Side-chain swaps in a minibinder modeled against YtrA

The binder covered a surface of YtrA, an HTH-type transcriptional repressor from Planctomycetota, made up of the N-terminal strand, a nearby helix with the loop leading into it, and part of the C-terminal tail. All structures and binding outcomes described here were computed, and none was measured in an experiment.

Target sequence: MFLSIDFQSDVAIYLQIVRQIKASIAAGTMRSGQLLPSGRVLSGQLAINPNTVARAFTELQNDGVIESLRGRGMVISSGAAAICRRHRDGVLAERIGGVLAEAWNAGLDAEAIESIVHSELKKLSKTTPNVHVETGPAPASEPATANSTTKKEG

Starting binder, 94 residues: MITDVWLDRERRILNVEFANGRVARYKLPASIEELAEELDGREAELPLEPVEPSDLPLYVRATAPREPGHLVLHIRTRPDDPRNQVFFFWLEPQ

Co-folded model of the target and the binder:
Amino acid sequence: MFLSIDFQSDVAIYLQIVRQIKASIAAGTMRSGQLLPSGRVLSGQLAINPNTVARAFTELQNDGVIESLRGRGMVISSGAAAICRRHRDGVLAERIGGVLAEAWNAGLDAEAIESIVHSELKKLSKTTPNVHVETGPAPASEPATANSTTKKEG
Amino acid sequence: MITDVWLDRERRILNVEFANGRVARYKLPASIEELAEELDGREAELPLEPVEPSDLPLYVRATAPREPGHLVLHIRTRPDDPRNQVFFFWLEPQ
């Protein structure tokens, strides 16, 4: 599990934790049934307030991404990958929709916009997607892996 | 900016992705189990040389918390990096 905490960011630390764990699950670098480090280990190693980690875990539980497993701590839920990928796709759709709206308001018609999108997708097809997972396959191919740059043989 | 980190356990390669999409590779000097055993509950510097000379070296501090067993790497590309960049490995029973 990788976390990068930016103490100078306007984004609350607990939300940085939540977003990064969701992104790792969506990318397949963390999987269903994996145990998270304890709140004590996380807060100690990240040098952050234990309550910040507890808040992040509560949000992840409420979203159905992690669950408490008696005697073991927090584990990634069986449905977590689908939840995190759906959330990622929704965020990407919103960002893409924002750019499309800008183009529309600039006076481009649908055909002109489609031509731009096709050209940009064609540029991406010439790049190699990153393969994140050392222990498993990349989760999705098409649009989700378009930004991957690493070659892997498995 | 480091955006992701993952391990190829068999090859002992730490893969590090940067914000520009570049991936750098770093060879571990031993398995994560061996590194954790050598630490014996202490903290140690573990500088990692890149596989490709054009990549930057990593400034790594390693710890091995016992609850449950982890190898933890505190990773920086520069000594003055303000980010707290931490990678947690499981020490799984074989």
């Amino acid at each position: 599990m990788f976390l990068s905490i930016d103490f100078q960011s306007d984004v609350a630390i607990y939300l940085q934790i939540v977003r990064q764990i969701k992104a790792s699950i969506a990318a397949g670098t963390m999987r269903s049934g994996q145990l998270l480090p304890s709140g004590r280990v996380l807060s100690g190693q990240l040098a952050i307030n234990p309550n910040t980690v507890a808040r992040a875990f509560t949000e992840l539980q409420n979203d159905g991404v992690i669950e408490s497993l008696r005697g073991r701590g927090m584990v990634i839920s069986s449905g977590a990958a689908a939840i995190c990928r759906r959330h990622r796709d929704g965020v990407l759709a919103e960002r893409i929709g924002g750019v499309l709206a800008e183009a529309w308001n600039a006076g481009l018609d649908a055909e002109a916009i489609e031509s731009i999108v096709h050209s940009e997708l064609k540029k991406l097809s010439k790049t190699t997607p990153n393969v994140h997972v050392e222990t498993g396959p990349a989760p999705a191919s098409e649009p989700a892996t378009a930004n991957s740059t690493t070659k892997k043989e498995g | 900016m480091i955006t992701d980190v993952w391990l190829d356990r068999e090859r002992r390669i730490l893969n590090v992705e940067f914000a520009n999409g570049r991936v750098a590779r770093y060879k571990l000097p031993a398995s994560i189990e061996e590194l954790a055993e050598e630490l014996d509950g202490r903290e140690a510097e573990l500088p990692l040389e890149p596989v490709e000379p054009s990549d930057l070296p990593l400034y790594v501090r390693a710890t091995a918390p016992r609850e449950p067993g982890h190898l933890v790497l505190h990773i920086r590309t520069r000594p003055d990096d303000p980010r707290n960049q931490v990678f947690f490995f499981w020490l799984e029973p074989q």

In the starting model, the binder's sixth strand paired with the target strand spanning M1 to I5. Its fifth strand faced target P37 and the helix residue Q45, while its first strand reached target F2 and the tail residue H132. Each variant was compared with the working design, meaning the best design up to that point.

Variant 1. The predicted effect of F88R was negative. Binder F88, on the sixth strand, had formed a backbone hydrogen bond with target M1 and nested its ring among M1, P37, L42 and Q45. The arginine variant could not be placed reliably, perhaps because a charge was poorly suited to this largely nonpolar pocket.

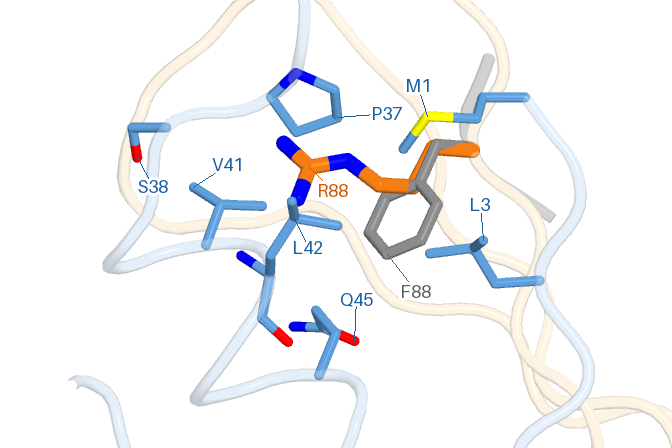
F88R laid onto the earlier pose near target M1, P37, L42 and Q45, with the old side chain gray, the new one orange and target residues blue. These views use one predicted model apiece and draw its polar contacts as dashes; only those that persist from model to model count as bonds in the text.

Variant 2. Predicted binding was weaker with V72I/N84D. Binder V72 had rested against target Q45, while binder N84 had paired with the backbone of target I5, touched F7 and L46, and hydrogen-bonded to the L46 backbone. No dependable pose emerged. Aspartate lacks the amide donor that probably served the L46 bond, but the two swaps were not separated.

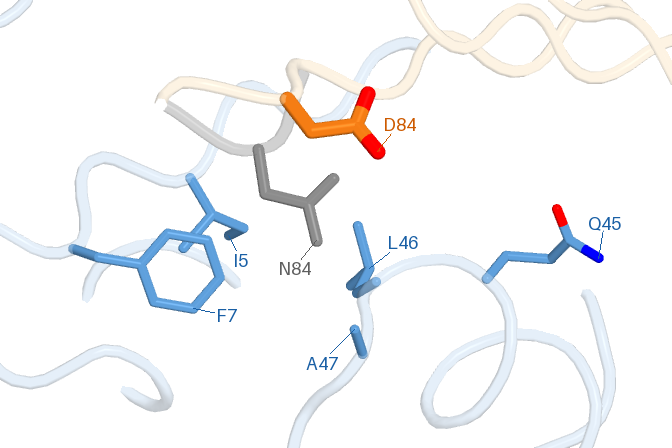
N84D beside target I5, F7 and L46.

Variant 3. N84P lowered the predicted affinity. The binder's placement became uncertain. Proline has no backbone NH and fits poorly within strands, so it probably disturbed the pairing of position 84 with target I5.

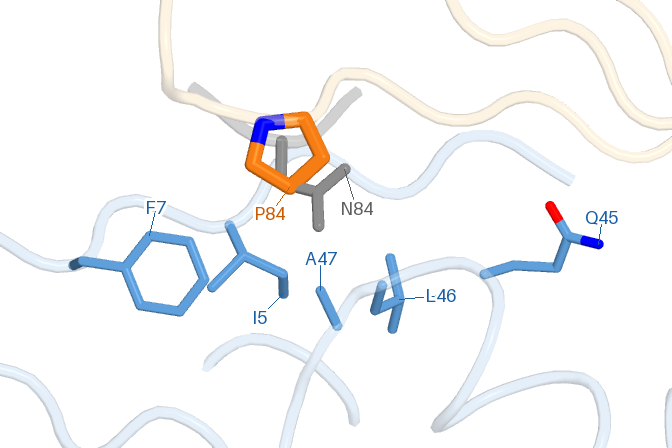
N84P with target I5, F7 and L46.

Variant 4. F88W was expected to hurt binding. Although the side chain remained aromatic, the model gave no trustworthy arrangement of the complex. The larger indole may not have fitted between target M1, P37, L42 and Q45.

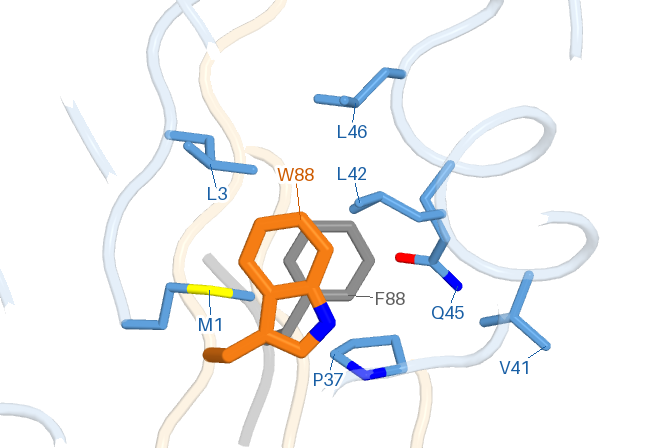
F88W among target M1, P37, L42 and Q45.

Variant 5. F88H was predicted to be deleterious. The pose was too uncertain for new contacts to be assigned. A smaller, more polar ring presumably replaced phenylalanine poorly against target M1, P37 and L42.

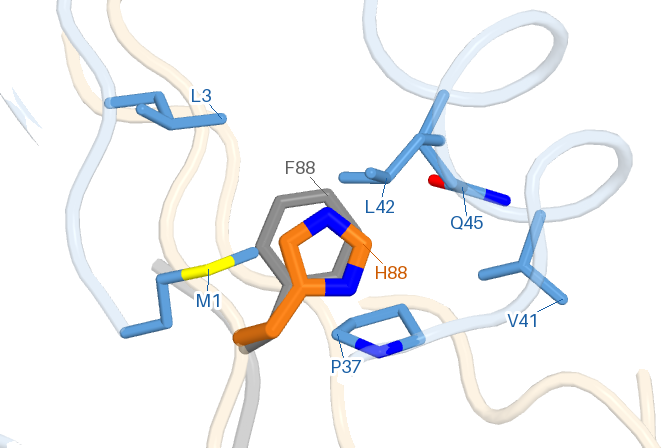
F88H superimposed on the earlier pose, with target M1, P37, L42 and Q45.

Variant 6. With F88T, predicted affinity decreased sharply. No reliable complex was obtained. Threonine suits strands, but its short, polar side chain probably left much of the phenylalanine pocket empty.

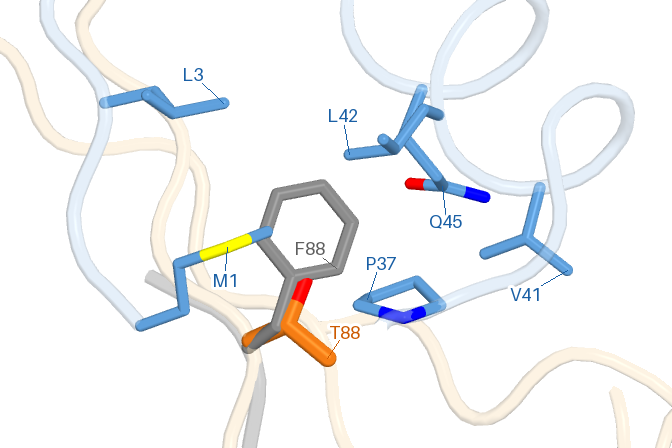
F88T laid onto the earlier pose near target M1, P37, L42 and Q45.

Variant 7. W6Q was predicted to be neutral and was not kept. Binder W6 had lain against target H132, whereas glutamine found no consistent partner. The pose moved, and binder D4, V5 and F87 lost contacts with target H132, F2 and M1, respectively. The tail contact thus appeared to contribute little.

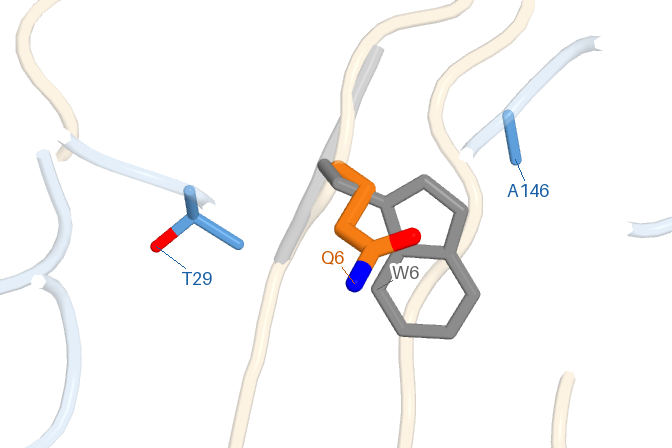
W6Q with the old binder laid onto the new pose, showing target T29 and A146.

Variant 8. Q85N/F87V made predicted binding much stronger and became the working design. On the sixth strand, binder Q85 had contacted target F2 and S4, and binder F87 had contacted M1 and F2. In the shifted pose, N85 only grazed target L3, S4 and I5, while V87 paired with the L3 backbone and touched L46, which binder N84 no longer packed against. This suggested a slip in strand register, although later models of the same sequence placed V87 against target F2. Less bulk may have let the strands settle together, but neither swap was tested alone.

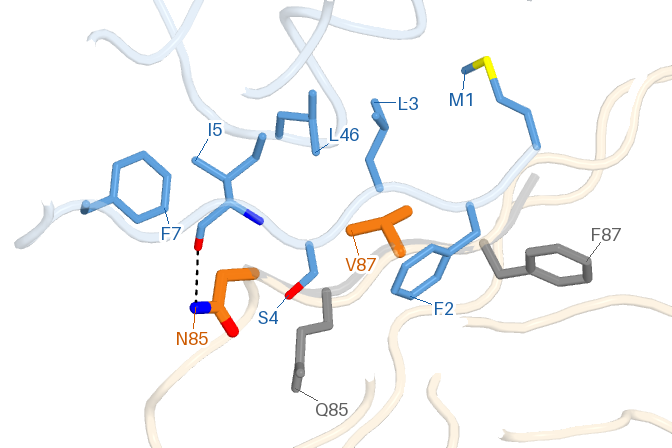
Q85N/F87V alongside target M1 to I5, F7 and L46.

Variant 9. V5W had a strongly negative predicted effect. Both valine and tryptophan at this first-strand position touched target F2, so that contact alone did not explain the result. The pose shifted, possibly to accommodate the bulky indole.

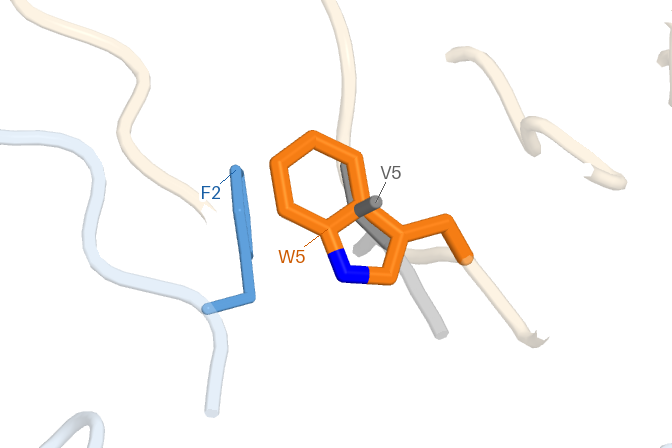
V5W next to target F2.

Variant 10. Predicted affinity increased with H70M, which was carried into the working design. Like histidine, methionine at this fifth-strand position lay against target P37. The binder repositioned, bringing its P68 against target L35 and its W90 against target M1 and M30. A flexible, nonpolar chain plausibly matched the proline ring better and allowed the neighboring hydrophobic surfaces to meet.

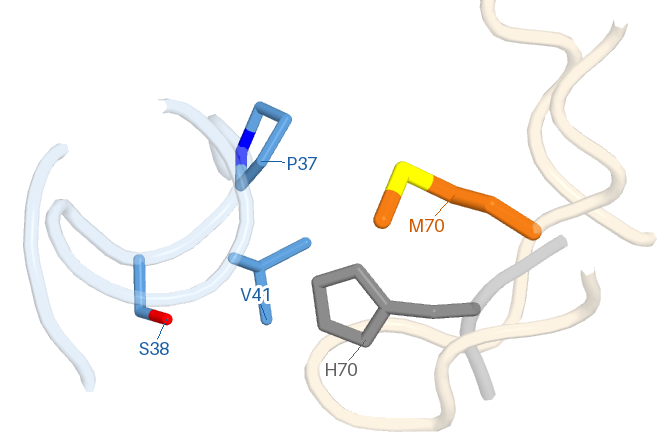
H70M near target P37, S38 and V41.

Variant 11. Predicted binding was far weaker with F88A. Alanine preserved the backbone hydrogen bond to target M1 but gave up the packing against M1, P37, L42 and Q45, and binder N85 lost contact with target F2. Strand pairing alone apparently could not make up for the missing ring.

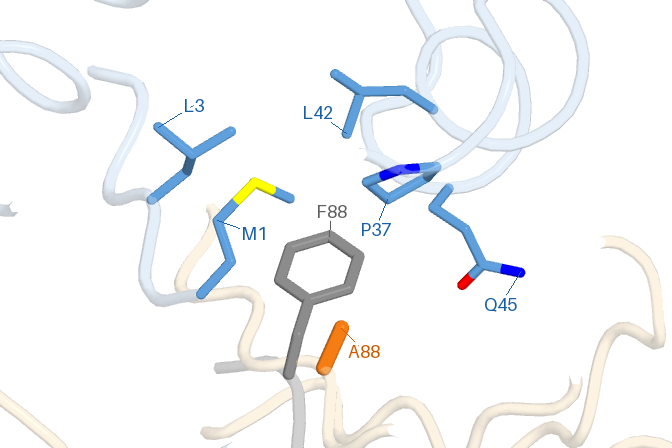
F88A among target M1, L3, P37, L42 and Q45.

Variant 12. R83Q/N85L was expected to hurt. Binder R83, in the loop before the sixth strand, had formed a salt bridge with target D6 and hydrogen bonds with S4; glutamine merely brushed S4. Leucine at 85 kept the contact with target F2 but lost the hydrogen bond to S4, and binder V87 parted from F2. The loss of polar interactions was a likely cause, though each swap's share was unresolved.

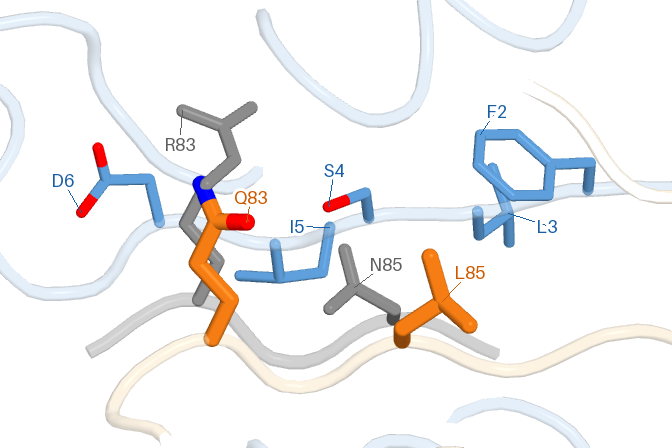
R83Q/N85L beside target F2, S4 and D6.

Variant 13. W6T left predicted affinity essentially unchanged and was not retained. The packing against target H132 disappeared, along with hydrogen bonds from binder D4 to H132 and binder E17 to target N130. Binder W90 also left target M1. The tail may be too flexible for its contacts to add much.

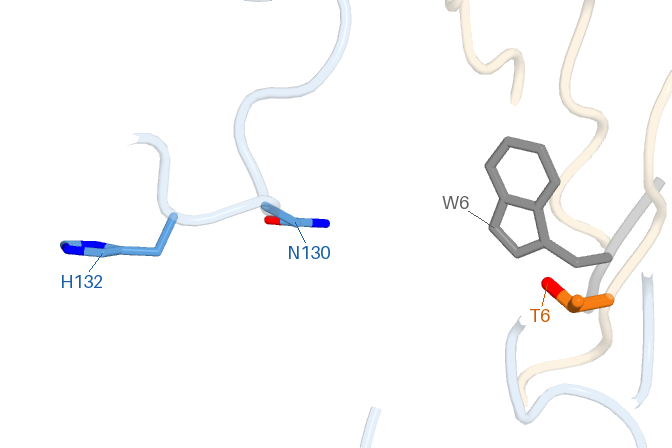
W6T with target N130 and H132.

Variant 14. For V72T, the predicted effect was negative. Threonine still touched target Q45, but the pose moved, and binder P68 and W90 lost the contacts gained in variant 10. Because threonine resembles valine in shape, the cost probably came from putting a hydroxyl in place of a methyl group.

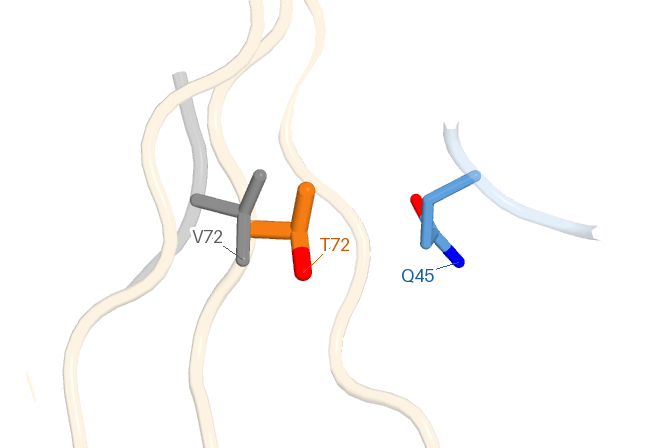
V72T next to target Q45.

Variant 15. V5L was expected neither to help nor to hurt, and valine stayed. Leucine maintained the contact with target F2. Taken with variant 9, this suggested room for a somewhat larger aliphatic group but not for tryptophan.

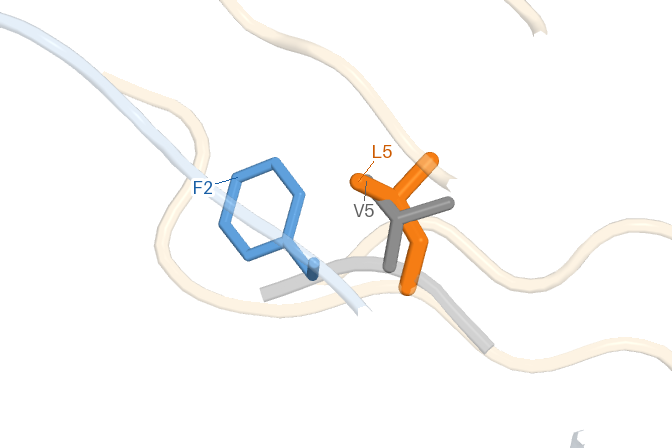
V5L beside target F2.

Variant 16. W6D/N85Q was predicted to be neutral and was not adopted. Aspartate made no lasting target contact, the hydrogen bonds to target H132 and N130 were lost, and binder P68 left target L35. Glutamine at 85 touched target F2 and S4 without the hydrogen bond to S4. Tolerance of the original glutamine hinted that F87V mattered more in variant 8, although the accompanying W6D left this uncertain.

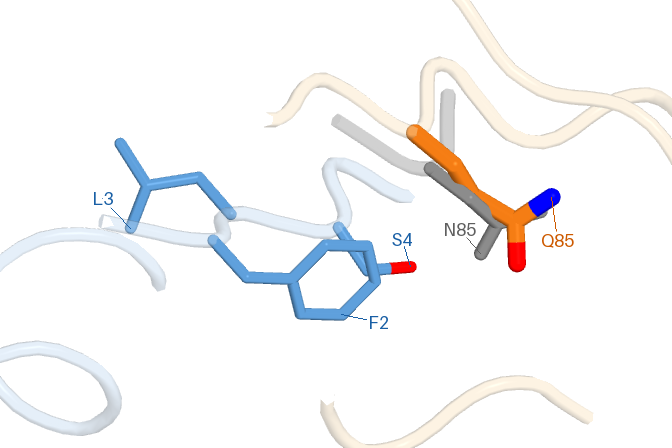
N85Q with target F2, L3 and S4.

Variant 17. Predicted binding was about the same with N84I, which was not carried forward. Isoleucine kept the backbone pairing with target I5 and the contact with F7, and exchanged the hydrogen bond to L46 for nonpolar packing. As the pose shifted, binder P68, V87 and W90 lost contact with target L35, F2 and M1, respectively. The new packing may have offset these losses.

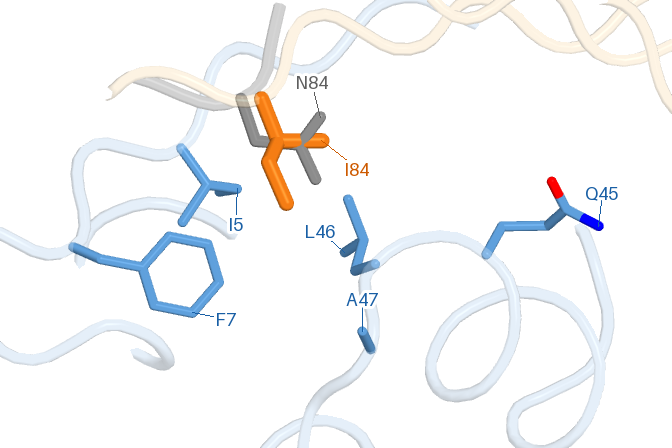
N84I near target I5, F7 and L46.

Variant 18. V72P was predicted to be highly deleterious. Valine had rested against target Q45, whereas the proline variant had no credible bound pose. Proline probably distorted the fifth strand, which also presented binder M70 and H74 to the target.

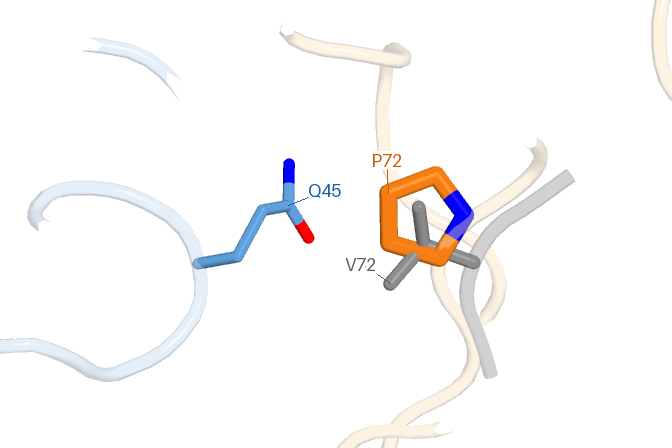
V72P superimposed on the earlier pose, with target Q45.

The best design overall was variant 10, which carried H70M/Q85N/F87V. Its predicted binding was much stronger than that of the starting binder, and its interface was modeled with confidence.

Final sequence: MITDVWLDRERRILNVEFANGRVARYKLPASIEELAEELDGREAELPLEPVEPSDLPLYVRATAPREPGMLVLHIRTRPDDPRNNVVFFWLEPQ

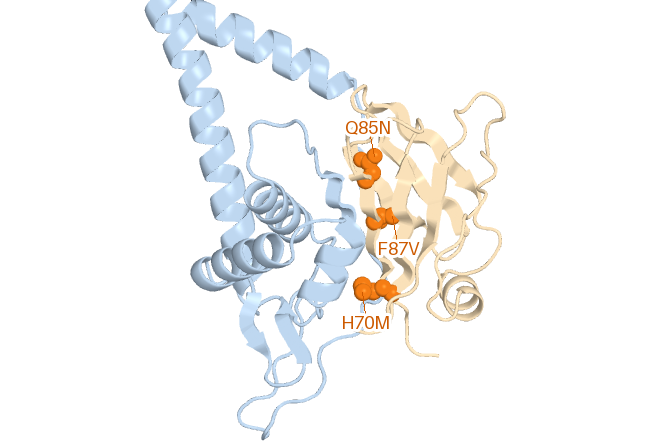
The whole final complex, with the target pale blue, the binder pale orange and the side chains changed by H70M/Q85N/F87V as orange spheres.

The predictions favored a binder whose sixth strand paired with the target's N-terminal strand, with binder positions 84, 86 and 88 bonded to the backbones of target I5, L3 and M1. Phenylalanine at 88, set among target M1, P37, L42 and Q45, outperformed every replacement tried. Position 84 accepted asparagine or isoleucine. Near target F2, the models preferred modest side chains: valine or leucine at binder position 5, and valine at 87 together with asparagine or glutamine at 85. They also favored nonpolar residues on the fifth strand, with methionine at 70 against target P37 and valine at 72 against Q45. Binder R83 appeared worth keeping opposite target S4 and D6, although the evidence came from a double swap, whereas binder position 6 and its contact with the tail mattered little. The changes to avoid, according to the predictions, were replacement of binder F88, proline at 72 or 84, threonine at 72, tryptophan at 5, and the combinations V72I/N84D and R83Q/N85L.